The target was an MPN domain-containing protein from Actinomycetota: MTSDLTRALQVSASVMNQIGKHAILCYPEEACGLLVGSGATNTVLEFHPTENTAKSARVYTINAREHLIIEREAENAGLEVIGVIHSHTHTEAYPSSTDVAQAPDPTWQYMIVTLKRGVPEPRNFRIINEVITETLIQVS

The starting design was a minibinder of 81 residues: ISPLDDLQLFIGRTQFLFANPGVTNADYRHHVDKFKEAHRDDPEALALLDEILAQMLAGDRRKLQAALGRLQAVIDEERRQ

Computed backbone of the complex, before any changes:
Amino acid sequence: MTSDLTRALQVSASVMNQIGKHAILCYPEEACGLLVGSGATNTVLEFHPTENTAKSARVYTINAREHLIIEREAENAGLEVIGVIHSHTHTEAYPSSTDVAQAPDPTWQYMIVTLKRGVPEPRNFRIINEVITETLIQVS
Amino acid sequence: ISPLDDLQLFIGRTQFLFANPGVTNADYRHHVDKFKEAHRDDPEALALLDEILAQMLAGDRRKLQAALGRLQAVIDEERRQ
């Protein structure tokens, strides 16, 4: 297993704009969605907004059926779900204790977008055995 | 958060949406309407929010920036008091 936990996540400006739009439009609820792309190149190719079934400004839950559908569609396209995004409406873009407890897949990217200053501000993390490591988002 | 802080956050979010080519007129209405409801007891804010929506729908960047500037001035003046 590679130990490069700090490898930058590659994301296009178009995908980042879609993420920011979704976060703003879900306010005051936390936005969530799935990141689809290639784990091999650490690249997000698609953003899939999802319903936050918690309907909350403070926590999020992704609809399990939406998750399954998106995962299967990614596999059919030769891609994979490589991570998740959610928004923080009034706090910094950093994983809360709830976020860490609900991080089920250590292989995922955990992108958090804060709206605390108005304009969406993304940060990306790996969460492995409750240890948080921040990684760079490289926008192209 | 305070009503002034809420309006301050609205400005940055509005600028982001307007610059984003994937945002629709329905999205603009949804965005502005959420803030109009939050500020329904503030007629000066409501008038500016209505103007801002009109300029977003018209696609008029210069008039939109002018309207956002007037909202910023209201926020700044209220904070001095």

The site combined a helical stretch of the target (N17, G20, K21, I24, L25 and C26) with loop residues Y27, H90, L115 to G118, and P120. Helix 1 of the binder laid L9, R13, F16 and L17 across this surface. The following loop met target N17 and K21, and helix 2 ran past target K21, L25 and Y27. All structures and binding outcomes described here came from computation, not measurement.

## Design 1: H31L

H31L, in helix 2, left predicted binding about the same as for the starting design. The histidine had only grazed target I24 and L25, and leucine grazed I24 alone. Nearby, binder K34 lost its hydrogen bonds to the backbone of target I24 and L25 and its packing against Y27, at no evident net cost. The substitution was not kept.

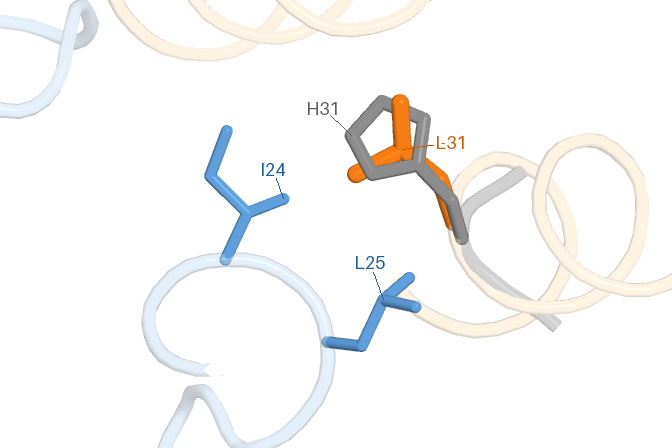
H31L beside target I24 and L25, with the old side chain in gray, the new one in orange and target residues in blue. The close-ups each come from a single predicted structure, whose polar contacts are dashed; the text goes by what most predictions agree on, which may be fewer bonds.

## Design 2: L9V

With L9V in helix 1, predicted binding was far weaker than for the starting design. Leucine had rested against R117 and G118 in the target loop, whereas the variant could not be placed reliably on the target. Valine is shorter and less favorable in a helix, so lost reach or a less stable helix may have been responsible.

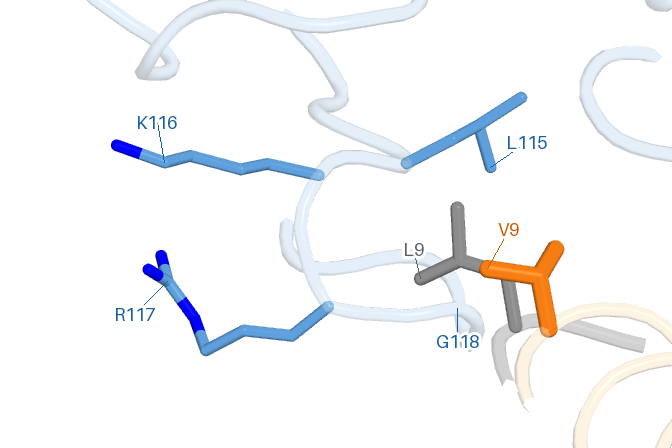
L9V shown with target L115, K116, R117 and G118.

## Design 3: L9K

The L9K variant was expected to be a far weaker binder than the starting design. No dependable bound arrangement emerged, so there were no new contacts to inspect. Lysine has ample length, but it would bring a positive charge to where leucine had met target R117, which was plausibly unfavorable.

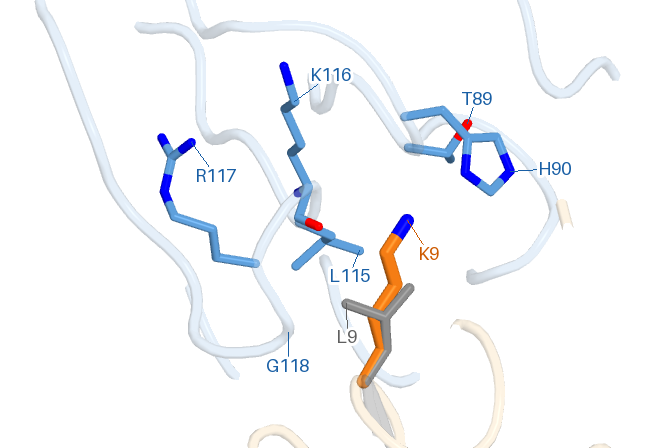
L9K shown with target T89, H90 and L115 to G118.

## Design 4: L17M

L17M, in helix 1, weakened predicted binding, and the starting design remained the best so far. Methionine retained leucine's contacts with target K21 and I24 and also reached L25, while binder K34 stopped packing against target Y27. The contacts gave no clear explanation, although a flexible methionine may cost more to hold in place than a leucine.

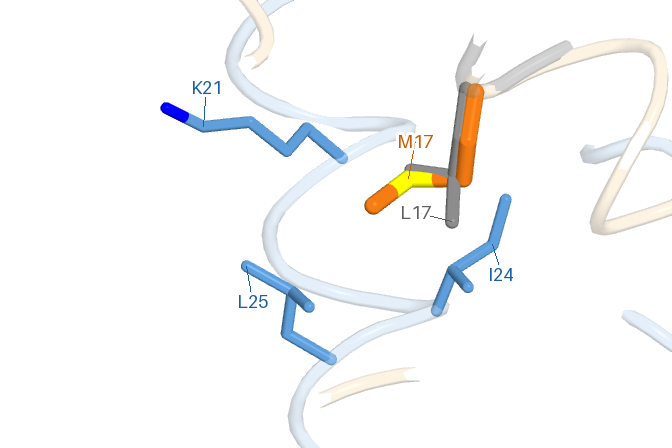
L17M beside target K21, I24 and L25.

## Design 5: N20E

N20E, in the loop after helix 1, made predicted binding far weaker. Asparagine had lain against target N17 and hydrogen-bonded to its backbone, and the variant had no reliable placement. Glutamate is longer, charged and unable to donate a hydrogen bond from its side chain, any of which could have spoiled that fit.

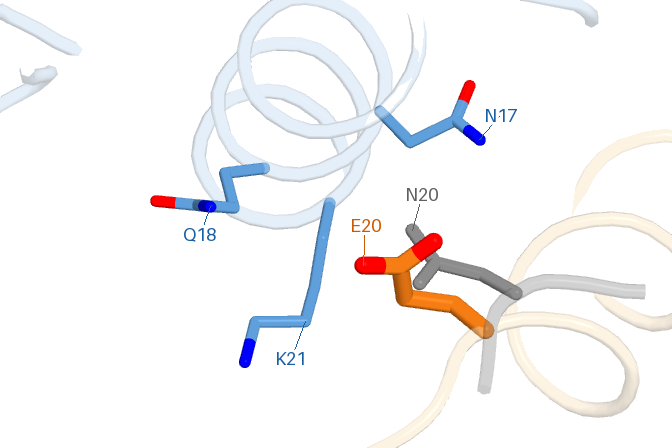
N20E near target N17, Q18 and K21.

## Design 6: F16M

The helix 1 substitution F16M was expected to give a far weaker binder. The phenylalanine ring had covered target G20, I24 and P120, but with methionine the binding mode became uncertain. Glycine leaves room on the surface of a helix, and a broad, rigid ring probably filled the space over target G20 better than a slender chain could.

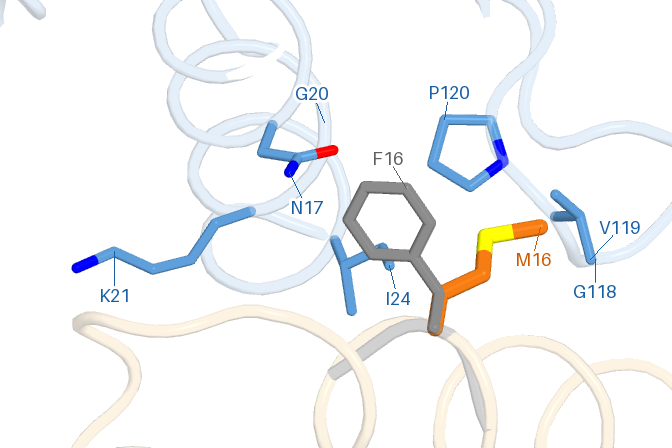
F16M, laid onto the earlier design's pose, with target residues including G20, I24 and P120.

## Design 7: F35A

With F35A in helix 2, predicted binding was far stronger, and this became the best design so far. Phenylalanine had leaned against target Y27, whereas alanine made no consistent contact with the target. Binder K34 also lost its packing against Y27, and binder R13 its hydrogen bond to the backbone of target L115.

These losses did not explain the gain. The large ring may have crowded target Y27, or alanine, which favors helices, may have steadied the binder. F35A was carried into the designs that followed.

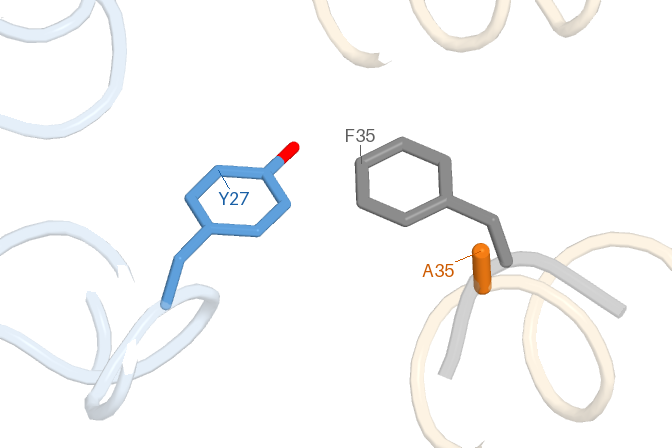
F35A beside target Y27.

## Design 8: D6N

Adding D6N in helix 1 made predicted binding far weaker than with F35A alone. Both aspartate and asparagine hydrogen-bonded to target Y27, so the contacts did not account for the difference. The two are nearly the same size, which suggested a role for the negative charge, perhaps in making a better acceptor for the tyrosine hydroxyl.

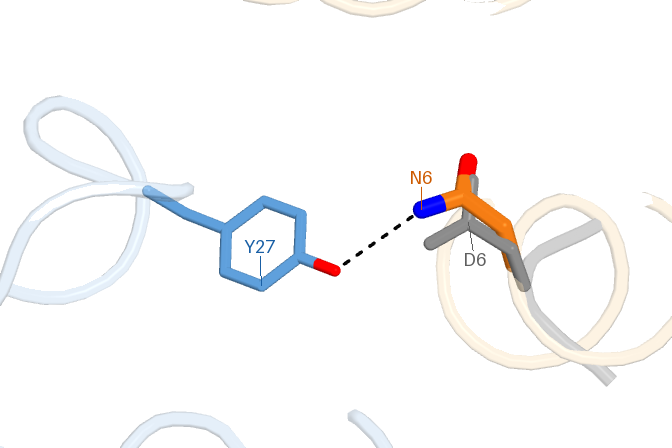
D6N beside target Y27.

## Design 9: G12M

G12M, in helix 1, was expected to make a far weaker binder than the best design so far. Glycine had lightly brushed target G118 and V119, but methionine lay against Y27 instead. This change of partner suggested that a long side chain did not fit beside the target loop and that the binder had shifted to accommodate it.

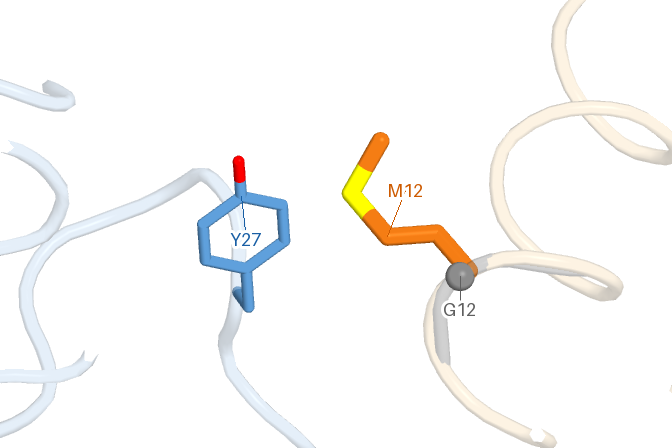
G12M with target Y27, the old binder laid onto the new pose.

## Design 10: L9V

When L9V was added to the F35A design, predicted binding was again far weaker. This time valine retained leucine's contacts with target R117 and G118, and binder R13 regained its hydrogen bond to the backbone of target L115. Touching the same residues was evidently not enough, and leucine may have fitted more closely or supported the helix better.

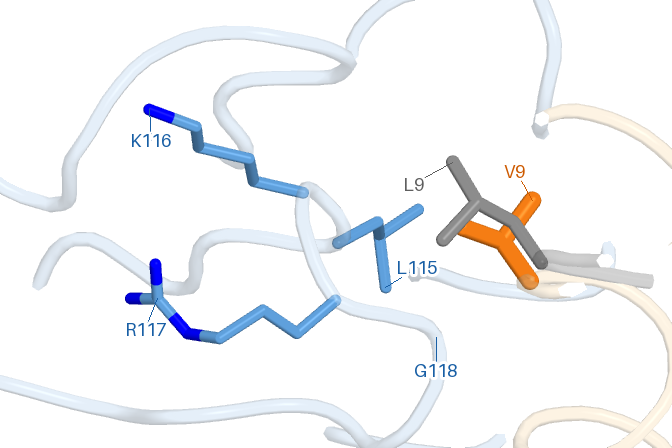
L9V alongside target L115, K116, R117 and G118.

## Design 11: N20Y

The loop substitution N20Y left predicted binding far weaker than with F35A alone. As with glutamate, no trustworthy complex was obtained. Two quite different, larger side chains had now fared poorly here, suggesting that the short amide of asparagine particularly suited the backbone of target N17.

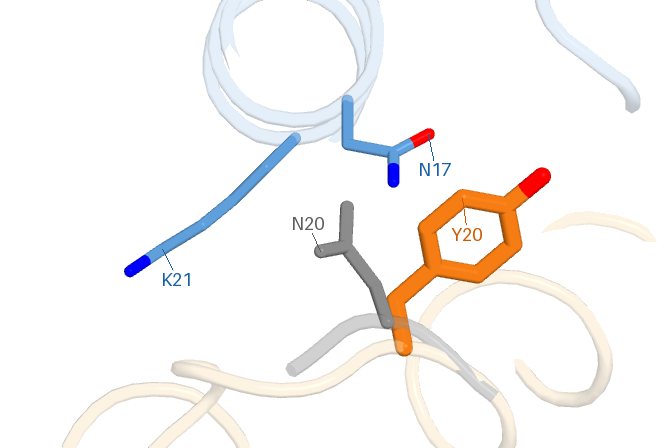
N20Y near target N17 and K21.

## Design 12: H30R

H30R, in helix 2, made little difference to predicted binding and was not kept. Like histidine, arginine rested against target L25 and hydrogen-bonded to its backbone. Both side chains carry nitrogen donors, which probably let them do the same job despite their different shapes.

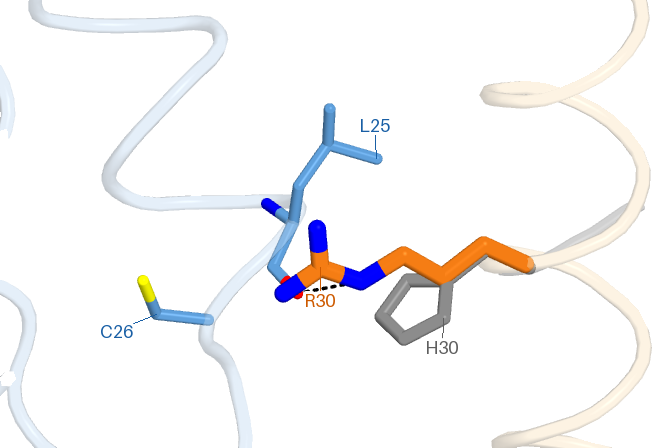
H30R beside target L25 and C26.

## Design 13: F16R

With F16R, the design was expected to be a far weaker binder than the best so far. The ring that had spanned target G20, I24 and P120 was gone, and the variant's position on the target was uncertain. That largely nonpolar patch probably offered little compensation for stripping water from a charged arginine.

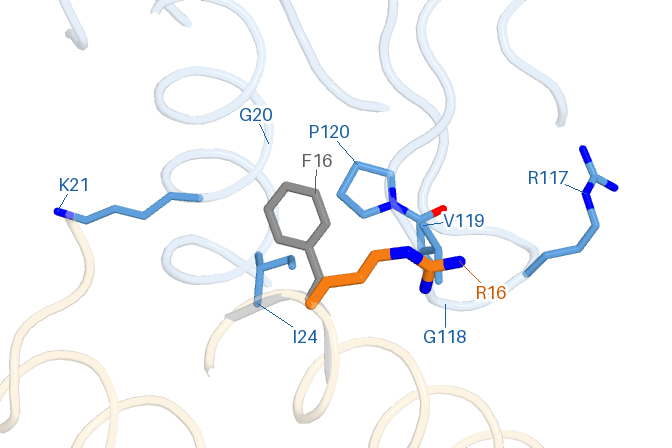
F16R, laid onto the earlier design's pose, with target residues including G20, I24 and P120.

## Design 14: R13M

R13M, in helix 1, strengthened predicted binding, making R13M+F35A the best design so far and the basis for what followed. Methionine kept arginine's contacts with target I24, Y27 and G118 and added L115. A hydrogen bond formed between the backbones of binder M13 and target G118, and binder L9 now reached target Y27.

An uncharged, flexible chain probably suited these mostly hydrophobic neighbors better. Because the new hydrogen bond involved only backbone atoms, methionine could have helped it only indirectly, perhaps by letting the helix settle closer.

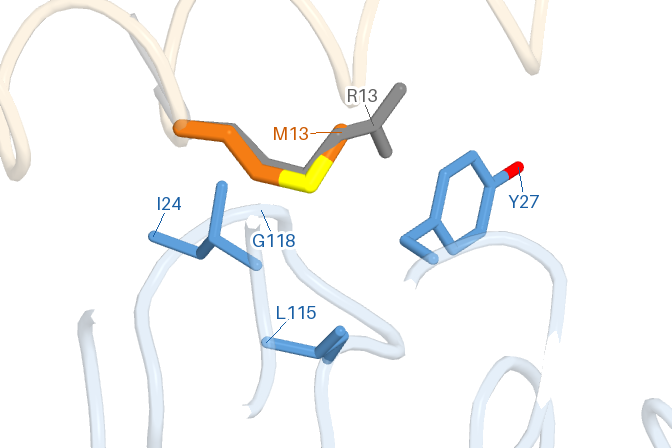
R13M among target I24, Y27, L115 and G118.

## Design 15: K34R

After K34R in helix 2, predicted binding was about the same as for R13M+F35A, so lysine stayed. It had hydrogen-bonded to the backbone of target I24, L25 and Y27 and rested against L25. Arginine instead lay against target Y27 and P28. Either the new packing offset the lost bonds, or those bonds had contributed little.

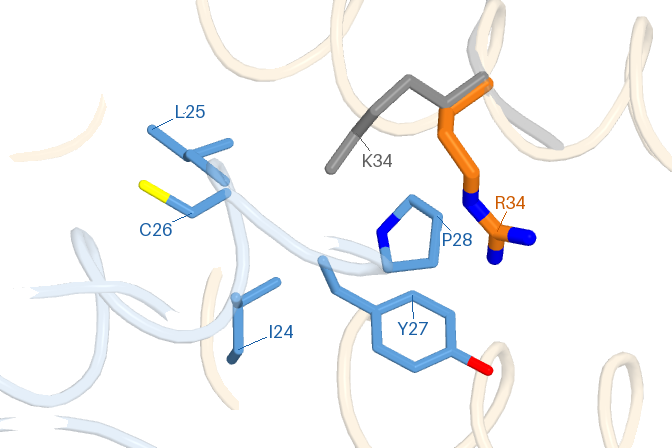
K34R with target I24, L25, C26, Y27 and P28.

## Design 16: H31F

The H31F variant was expected to bind about as well as the best design so far and was not carried forward. Phenylalanine made firmer contact with target I24, where histidine had only skimmed I24 and L25. Binder K34 exchanged a hydrogen bond to the backbone of target I24 for one to C26. Together with H31L, this suggested that added hydrophobicity here offered little.

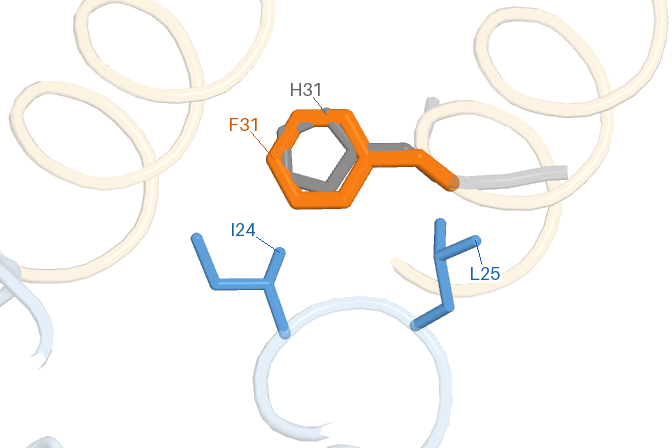
H31F beside target I24 and L25.

## Design 17: F16L

F16L made predicted binding far weaker than for R13M+F35A. Leucine still met target I24 and P120 and added V119, but it no longer covered G20. Binder L17 also traded its contact with target K21 for one with L25. Taken with methionine and arginine, the result pointed to a need for the ring's size and flat shape, beyond hydrophobicity alone.

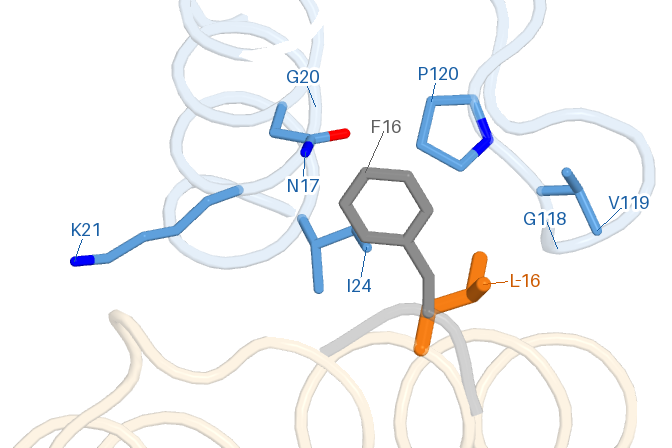
F16L with target residues including G20, I24, V119 and P120.

## Design 18: H30W

With H30W, predicted binding was essentially unchanged, and histidine was retained. Tryptophan preserved both the packing against target L25 and the hydrogen bond to its backbone. Its ring nitrogen is also a donor, so this position appeared to accept very different sizes among side chains able to make that bond.

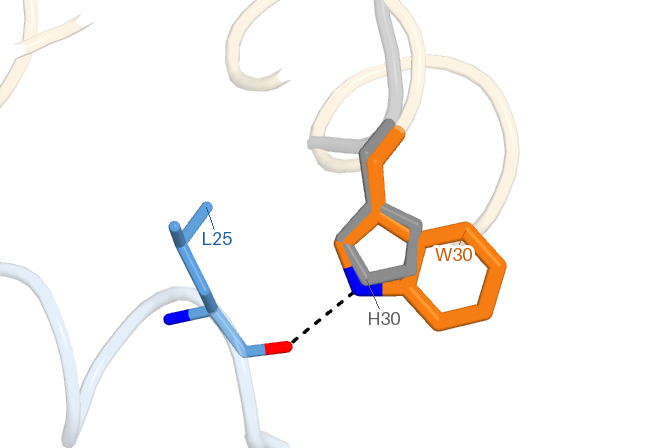
H30W beside target L25.

## What the predictions favored

The best design overall was R13M+F35A, expected to be a far stronger binder than the starting design: ISPLDDLQLFIGMTQFLFANPGVTNADYRHHVDKAKEAHRDDPEALALLDEILAQMLAGDRRKLQAALGRLQAVIDEERRQ

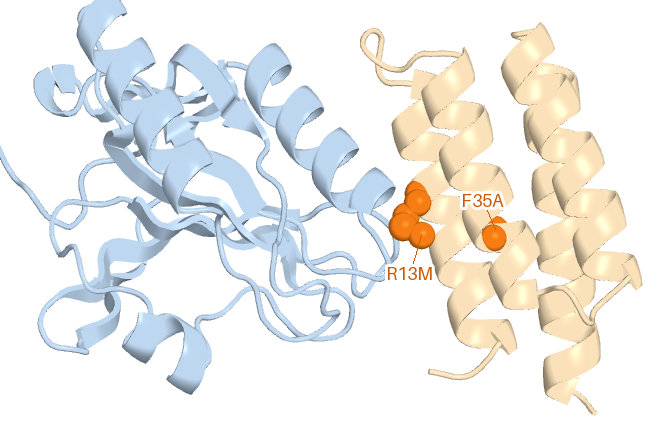
The final complex, with the target in pale blue, the binder in pale orange and the side chains that differ from the start as orange spheres.

The predictions favored a closely fitted, mostly hydrophobic face on binder helix 1. This meant leucine at position 9 against target Y27, R117 and G118, methionine at 13 among target I24, Y27 and L115, phenylalanine at 16 over target G20, I24 and P120, and leucine at 17 against target K21 and I24. Polar residues flanked that face, with binder D6 hydrogen-bonding to target Y27 and binder N20 to the backbone of target N17.

Helix 2 was more permissive. Position 30 accepted each hydrogen-bond donor tried, 34 took either lysine or arginine, and 31 gained nothing from hydrophobic replacements. At 35, small alanine was much preferred to phenylalanine. The salt bridge between binder D27 and target K21 persisted, but its contribution was never tested.

The changes to avoid, according to the predictions, were replacing the ring at 16 with a nonaromatic chain, shortening or charging the side chain at 9, adding bulk at 12, using methionine at 17, neutralizing D6, and exchanging N20 for a larger residue.